Designing a minibinder for ribosomal protein bS6

The target is small ribosomal subunit protein bS6 from Bacillota: MNKYELLTIFSASLNDEQKDAIVEKYSRLMEKDGGKVEVVNKATPWGLRKLAYPINYKNEGFYVLYKFESTADVAKNVVSLMRIDENVLRSMCLRCDK

The starting binder is: QSEIYGIPAGEDSPETIELMKDIILIALEFLGEDPKEVKRKVDRMSKKELIEYFQEVLRRYRAESLQ

Predicted structure:
């Protein structure tokens, strides 16, 4: 088990229910094979924000910071799925335990 | 470097660089720094300088956010 921090910008066009669903979707993916989500942070300064660097002419994003424990394979799968998800504008995964 | 703490190869893509800058801006604004000055500074950094600065900013943010 390794510790990760995942910095994600989701589409701001999602409604509140869709935001909750996509946040939960990725939390469940992190918890596969005995993983544990320690933090899902969308509180200030994160959350719905203006983008400093517009993405495909979009000016807002929904910022979520995850902290989780998982196997490397689970973390790679989460990152890979985020990269092809049209509702994920950006993501970056950092390993925090070493 | 593209391998900042376990990130797979290719993580120094232009998209990742922009995200690093964006996160730096958010974190330092939260810590009380002027976002216009921070943006000017990060937009002029080399890739290597930016990655090092990003790690420093994250350390400062994590130290403050635990309070």
């Amino acid at each position: 088990m390794n510790k990760y921090e995942l910095l994600t910008i989701f589409s701001a066009s999602l409604n509140d229910e869709q935001k909750d669903a996509i946040v939960e979707k990725y939390s469940r993916l992190m918890e596969k094979d005995g993983g544990k989500v320690e933090v899902v942070n969308k509180a200030t300064p994160w959350g719905l924000r203006k983008l400093a660097y517009p993405i495909n002419y979009k000016n807002e994003g929904f910022y979520v910071l995850y902290k989780f424990e998982s196997t490397a394979d689970v973390a790679k799968n989460v990152v890979s799925l985020m990269r092809i998800d049209e509702n994920v504008l950006r993501s970056m995964c950092l390993r925090c335990d070493k | 470097q593209s391998e900042i703490y376990g990130i797979p190869a290719g993580e120094d893509s232009p998209e990742t660089i922009e995200l690093m800058k964006d996160i730096i801006l958010i974190a330092l604004e939260f810590l009380g720094e002027d976002p216009k000055e921070v943006k000017r500074k990060v937009d002029r950094m080399s890739k290597k300088e930016l990655i090092e600065y990003f790690q420093e900013v994250l350390r400062r943010y994590r130290a403050e956010s635990l309070q």

Every structure and every effect on binding described here is computed rather than measured.

1. We begin with Y61A. Each variant is compared with the template, the best design so far, which for now is the starting binder. Its Y61, on helix 3, rests against target P45 and W46 and hydrogen-bonds to W46. Per the model, Y61A probably impairs recognition of the target severely. No reliable complex emerges, suggesting that the ring, its hydrogen bond or both help anchor the binder.

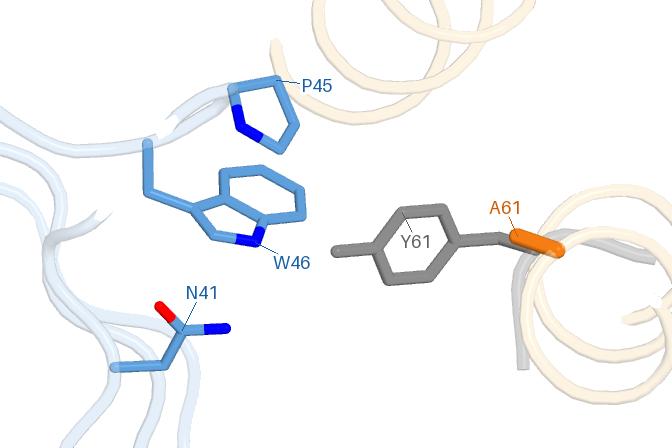
Y61A is overlaid on the template's pose near target N41, P45 and W46, with the old side chain gray, the new one orange and target residues blue. Here and below, any dashes link polar atoms that lie close in one sampled model; the text goes by what most predictions agree on, which may be fewer bonds.

2. Next is I4V, in the binder's N-terminal loop, where isoleucine touches target L94. Given I4V, the binder is expected to bind about as well as before. Valine makes no consistent contact, so this one seems dispensable. The template stays.

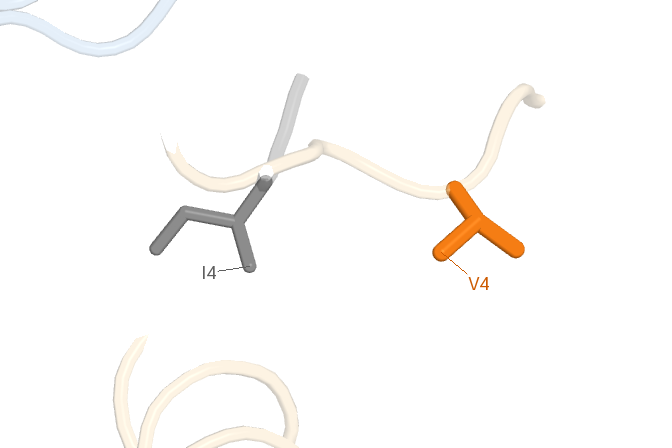
I4V is shown in the variant's pose, with no target residue near enough to draw.

3. L19Q changes a helix 1 leucine that nestles against target I9, R90, S91 and M92. Once it is introduced, the binder is predicted to become much weaker. The model cannot place it with confidence, plausibly because a polar amide suits this largely greasy patch of sheet poorly.

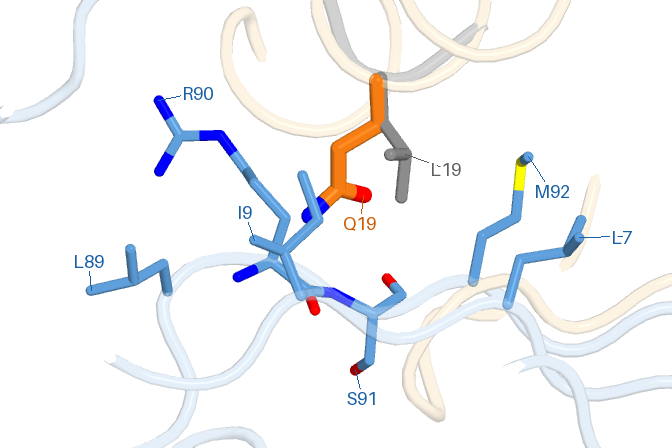
L19Q is overlaid on the template's pose near target L7, I9 and L89 to M92.

4. D22N alters a helix 1 aspartate that lies against target Y63 and hydrogen-bonds to it. The mutation renders the modelled binder far less sticky, with no dependable pose. The side chain keeps its size, so the likely loss is the charged carboxylate, a strong acceptor for a tyrosine hydroxyl.

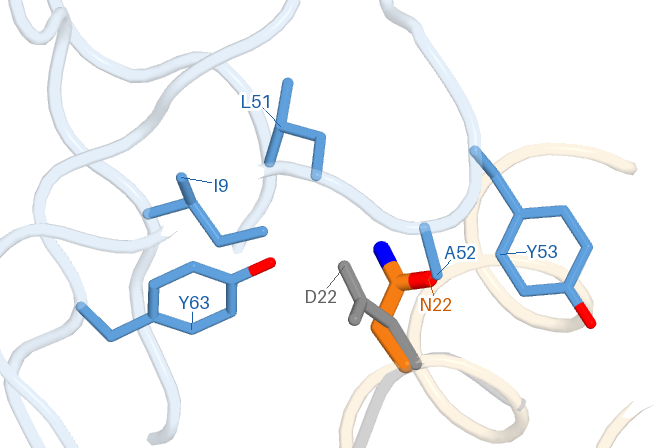
D22N is overlaid on the template's pose near target I9, L51 to Y53 and Y63.

5. Now take I7W/R62H. The binder's loop residue I7 touches target M92 and L94, while R62, on helix 3, forms a salt bridge with target E5. The predicted verdict is essentially unchanged binding. The pose shifts: W7 meets target R83 and R90 and makes a backbone hydrogen bond with S91, while H62 hydrogen-bonds to E5. Some helix 1 contacts with target Y53 and R90 vanish, so gains may offset losses. Neither mutation is kept.

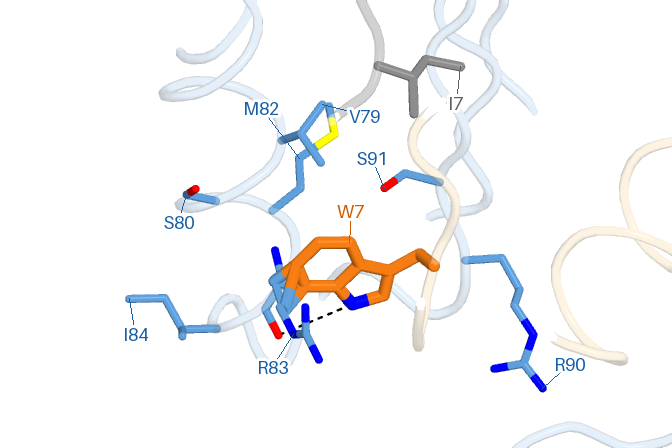
I7W is shown in the variant's pose near target V79, S80, M82 to I84, R90 and S91.

6. F30Y adds a hydroxyl to a helix 1 ring that sits on target P45. Per the model, it probably enhances recognition. Y30 touches both T44 and P45, and binder Y5 gains a backbone hydrogen bond with target C93, though binder E18 loses its salt bridge to R90. Wider coverage of the target loop may explain the gain. F30Y enters the template.

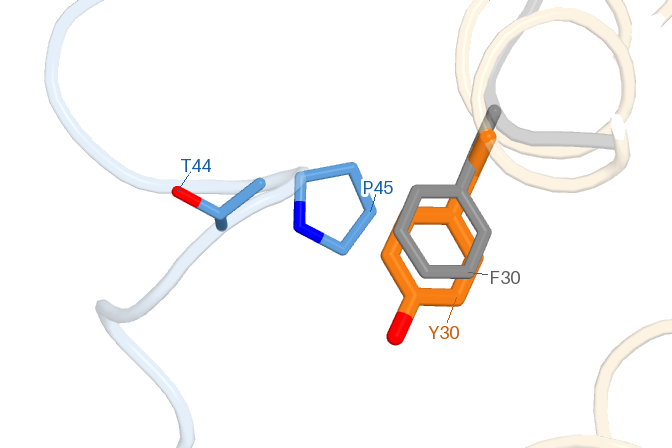
F30Y is shown beside target T44 and P45.

7. L19M returns to the leucine on target I9 and R90 to M92. With this mutation, the binder is predicted to bind better. Methionine keeps those partners and reaches target L7, and the E18 salt bridge returns. Unlike glutamine, it offers flexible reach while remaining hydrophobic, which presumably suits the patch. We carry L19M forward.

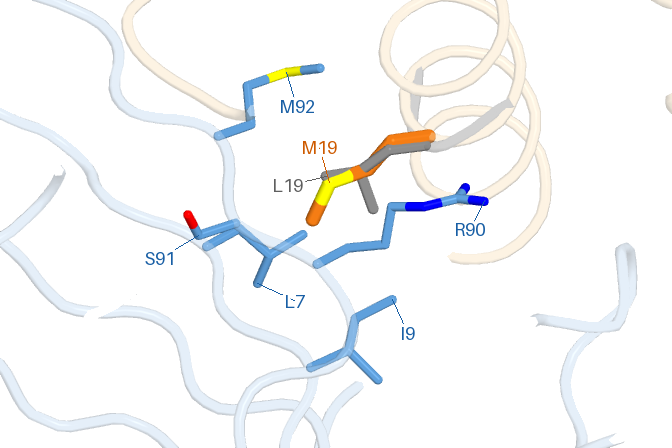
L19M is shown among target L7, I9 and R90 to M92.

8. In P8Y/L25V, the binder's loop proline only grazes target R83, and its helix 1 leucine leans on target Y53. Once both mutations are in, the binder is predicted to become tighter. In a shifted pose, Y8 lies against target K76 and C93 and forms a backbone hydrogen bond with C93, perhaps helped by the backbone NH that proline lacks. V25 touches target A52, whose backbone now hydrogen-bonds to binder D22. We cannot divide the credit, and both mutations join the template.

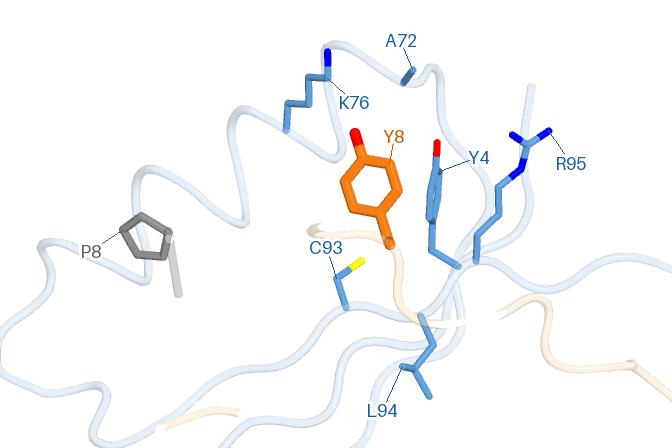
P8Y is shown in the variant's pose near target Y4, A72, K76 and C93 to R95.

9. Now comes D22F. The template's aspartate hydrogen-bonds to target Y63 and to the backbone of A52 and Y53. The mutation renders the modelled binder much less sticky. No credible pose is found, probably because a bulky ring crowds the site and cannot supply those bonds.

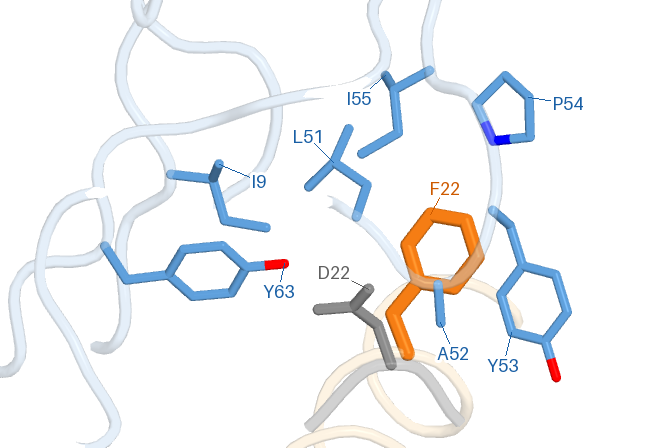
D22F is shown near target I9, L51 to I55 and Y63.

10. A9S/D22H changes that same aspartate and a binder loop alanine that brushes target R83. The computed verdict is reduced binding. S9 makes hydrogen bonds with target R83 and C93. H22 touches more neighbours and keeps the bond to Y63, but loses those to the A52 and Y53 backbone. That loss is a plausible cause, although this variant cannot separate the mutations.

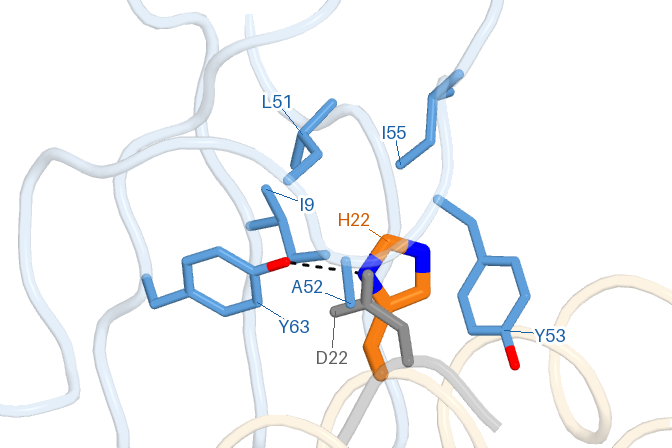
D22H is shown near target I9, L51 to Y53, I55 and Y63.

11. I26V/A27V lies in helix 1, where I26 contacts target P45, W46, R49 and Y63, and A27 scarcely reaches W46. Per the model, the pair probably leaves recognition intact. V26 retains all these partners and V27 settles against W46, while binder Y5 loses its backbone bond to target R95. The extra packing brings no apparent net gain, and the template stays.

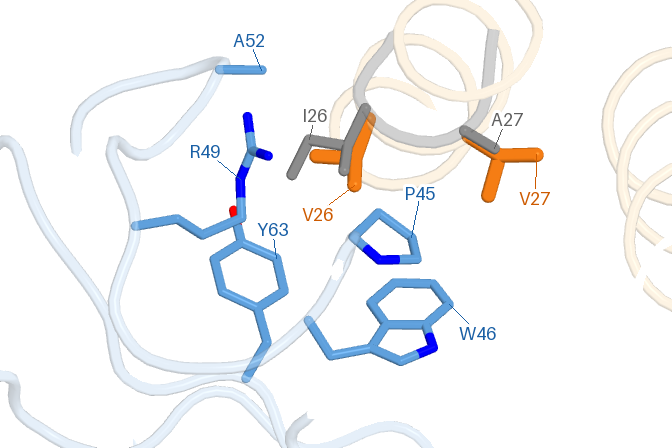
I26V/A27V is shown near target P45, W46, R49, A52 and Y63.

12. T16E/D22H replaces a helix 1 threonine that skims target M92, along with the hydrogen-bonding aspartate. Given this pair, the binder is expected to bind far worse. E16 makes only glancing contacts, and H22 keeps Y63 but bonds to the backbone of target K50 instead of A52 and Y53. The pose moves, and the binder's loop loses backbone bonds to target C93 and R95. Either mutation could contribute.

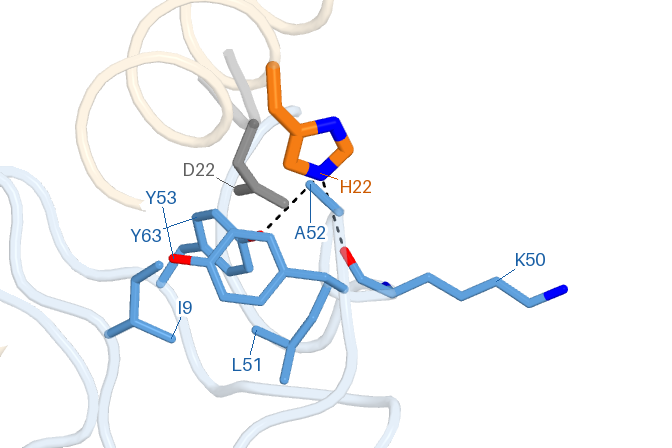
D22H is shown near target I9, K50 to Y53 and Y63.

13. F54I changes a helix 3 ring that rests on target M92 and L94. Once it is introduced, the binder is expected to become much weaker. Isoleucine touches the same residues, but the pose shifts and the binder's loop again loses its bonds to C93 and R95. The broad, flat ring may be needed to seat the binder on the sheet.

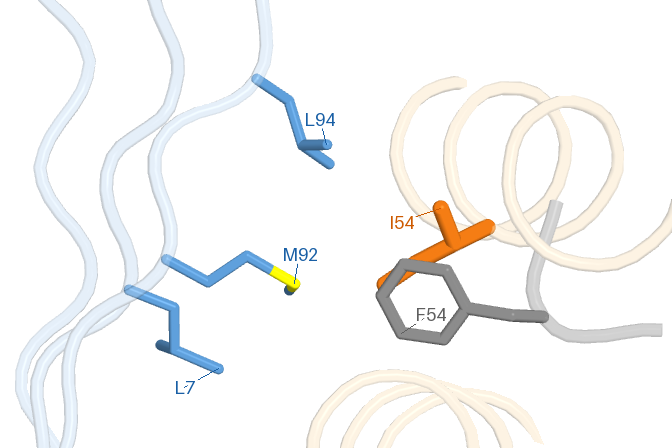
F54I is shown beside target L7, M92 and L94.

14. Here is A9S alone, at the loop alanine that brushes target R83. It renders the modelled binder about as sticky as before. Serine finds no stable partner, and binder Y8 loses its backbone bond to target C93. This neutral result points toward D22H as the liability in variant 10. The template stays.

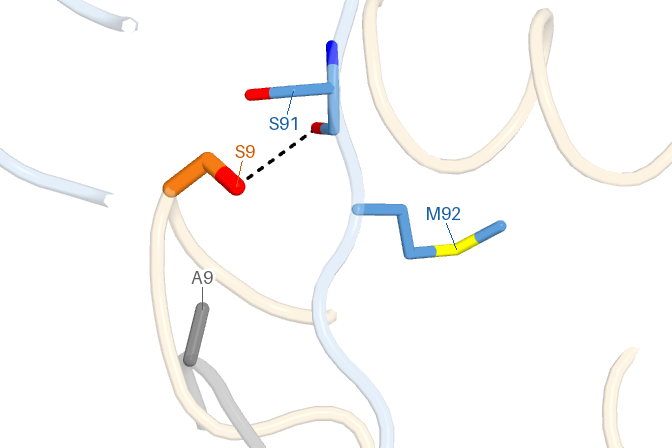
A9S is shown in the variant's pose near target S91 and M92.

15. I26V alone trims the side chain facing target P45, W46, R49 and Y63. The predicted verdict is little change in binding. Valine preserves those contacts, so the extra carbon seems unnecessary, but the template keeps isoleucine.

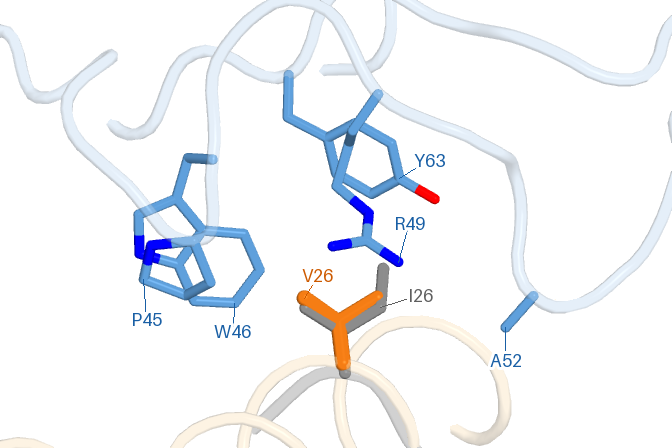
I26V is shown near target P45, W46, R49, A52 and Y63.

16. I7V shortens the binder loop residue lying on target M92 and L94. Per the model, it probably leaves recognition intact. Valine merely grazes target C93, and the loop's backbone bonds to C93 and R95 disappear. The contacts do not explain why this costs so little. We keep I7.

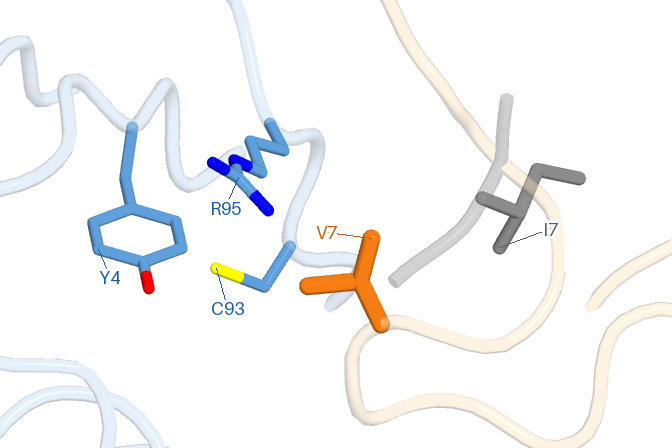
I7V is shown in the variant's pose near target Y4, C93 and R95.

17. E29W replaces a helix 1 glutamate that formed a salt bridge with target R49 at the start but now hardly meets it. With tryptophan here, the binder is predicted to bind far worse. No trustworthy pose appears. So faint a contact does not explain this, though added bulk or lost charge attraction might.

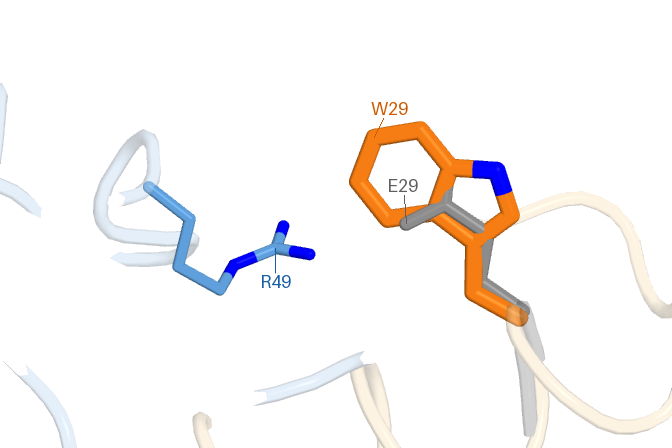
E29W is overlaid on the template's pose beside target R49.

18. E11L/D22H changes a binder loop glutamate, salt-bridged to target R83, and the aspartate bonded to target A52, Y53 and Y63. Once both are introduced, the binder is predicted to become much weaker. L11 has no lasting contact, and H22 retains only the Y63 hydrogen bond. Losing the salt bridge may compound the histidine's cost, but E11L is not tested alone.

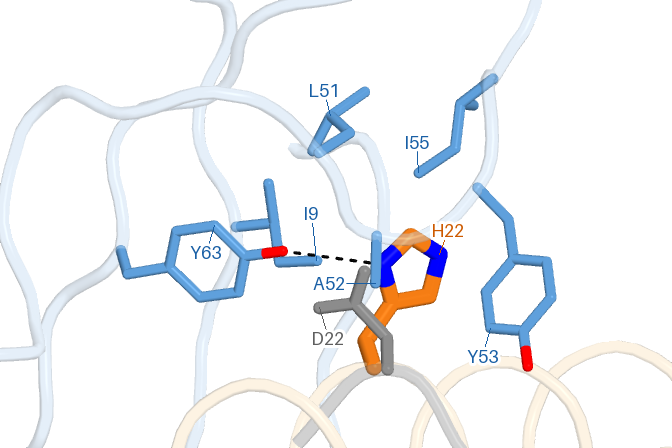
D22H is shown near target I9, L51 to Y53, I55 and Y63.

19. We revisit D22N, now on a template whose aspartate bonds to the target's A52 and Y53 backbone as well as Y63. It renders the modelled binder far less sticky. The pose shifts, and N22 is left with a faint touch on Y63. As in variant 4, an amide appears unable to stand in for the carboxylate.

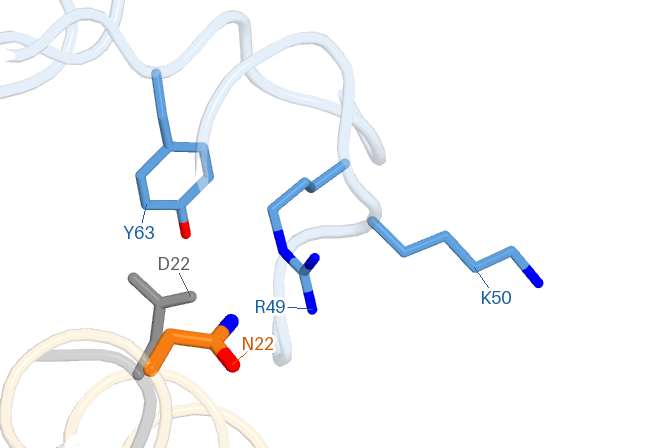
D22N is shown in the variant's pose near target R49, K50 and Y63.

The best design overall is variant 8, carrying P8Y/L19M/L25V/F30Y. It has a confidently modelled interface and is predicted to bind far better than the starting binder.

Its sequence is: QSEIYGIYAGEDSPETIEMMKDIIVIALEYLGEDPKEVKRKVDRMSKKELIEYFQEVLRRYRAESLQ

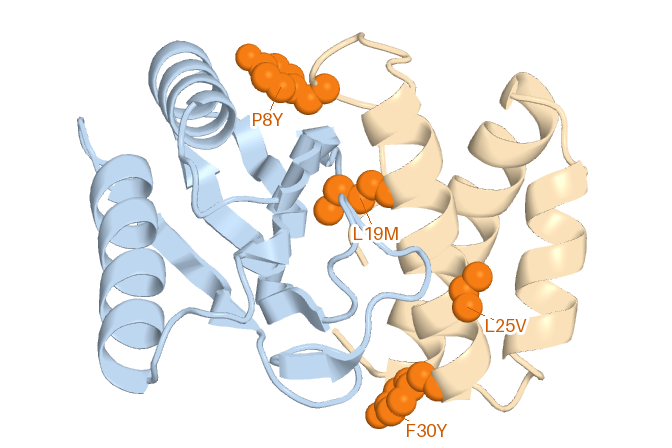
The final complex shows the target in pale blue and the binder in pale orange, with side chains that differ from the start as orange spheres.

So what does this target want? The predictions favor aspartate at binder position 22, hydrogen-bonding to target Y63 and the A52 and Y53 backbone, and methionine at 19, covering target L7, I9 and R90 to M92. They favor aromatic rings at binder 54, on target M92 and L94, and at binder 61 and 30, where tyrosines meet the target's T44 to W46 loop. Y8 and V25 are favored as a pair. Binder position 26 accepts isoleucine or valine, and positions 4, 7 and 9 tolerate the small changes tried.

The predictions argue against replacing the binder's D22, putting polar glutamine at 19, removing the rings at 54 or 61, or placing tryptophan at 29. Keeping the salt bridge from binder E11 to target R83 also looks prudent, though its own contribution is unresolved.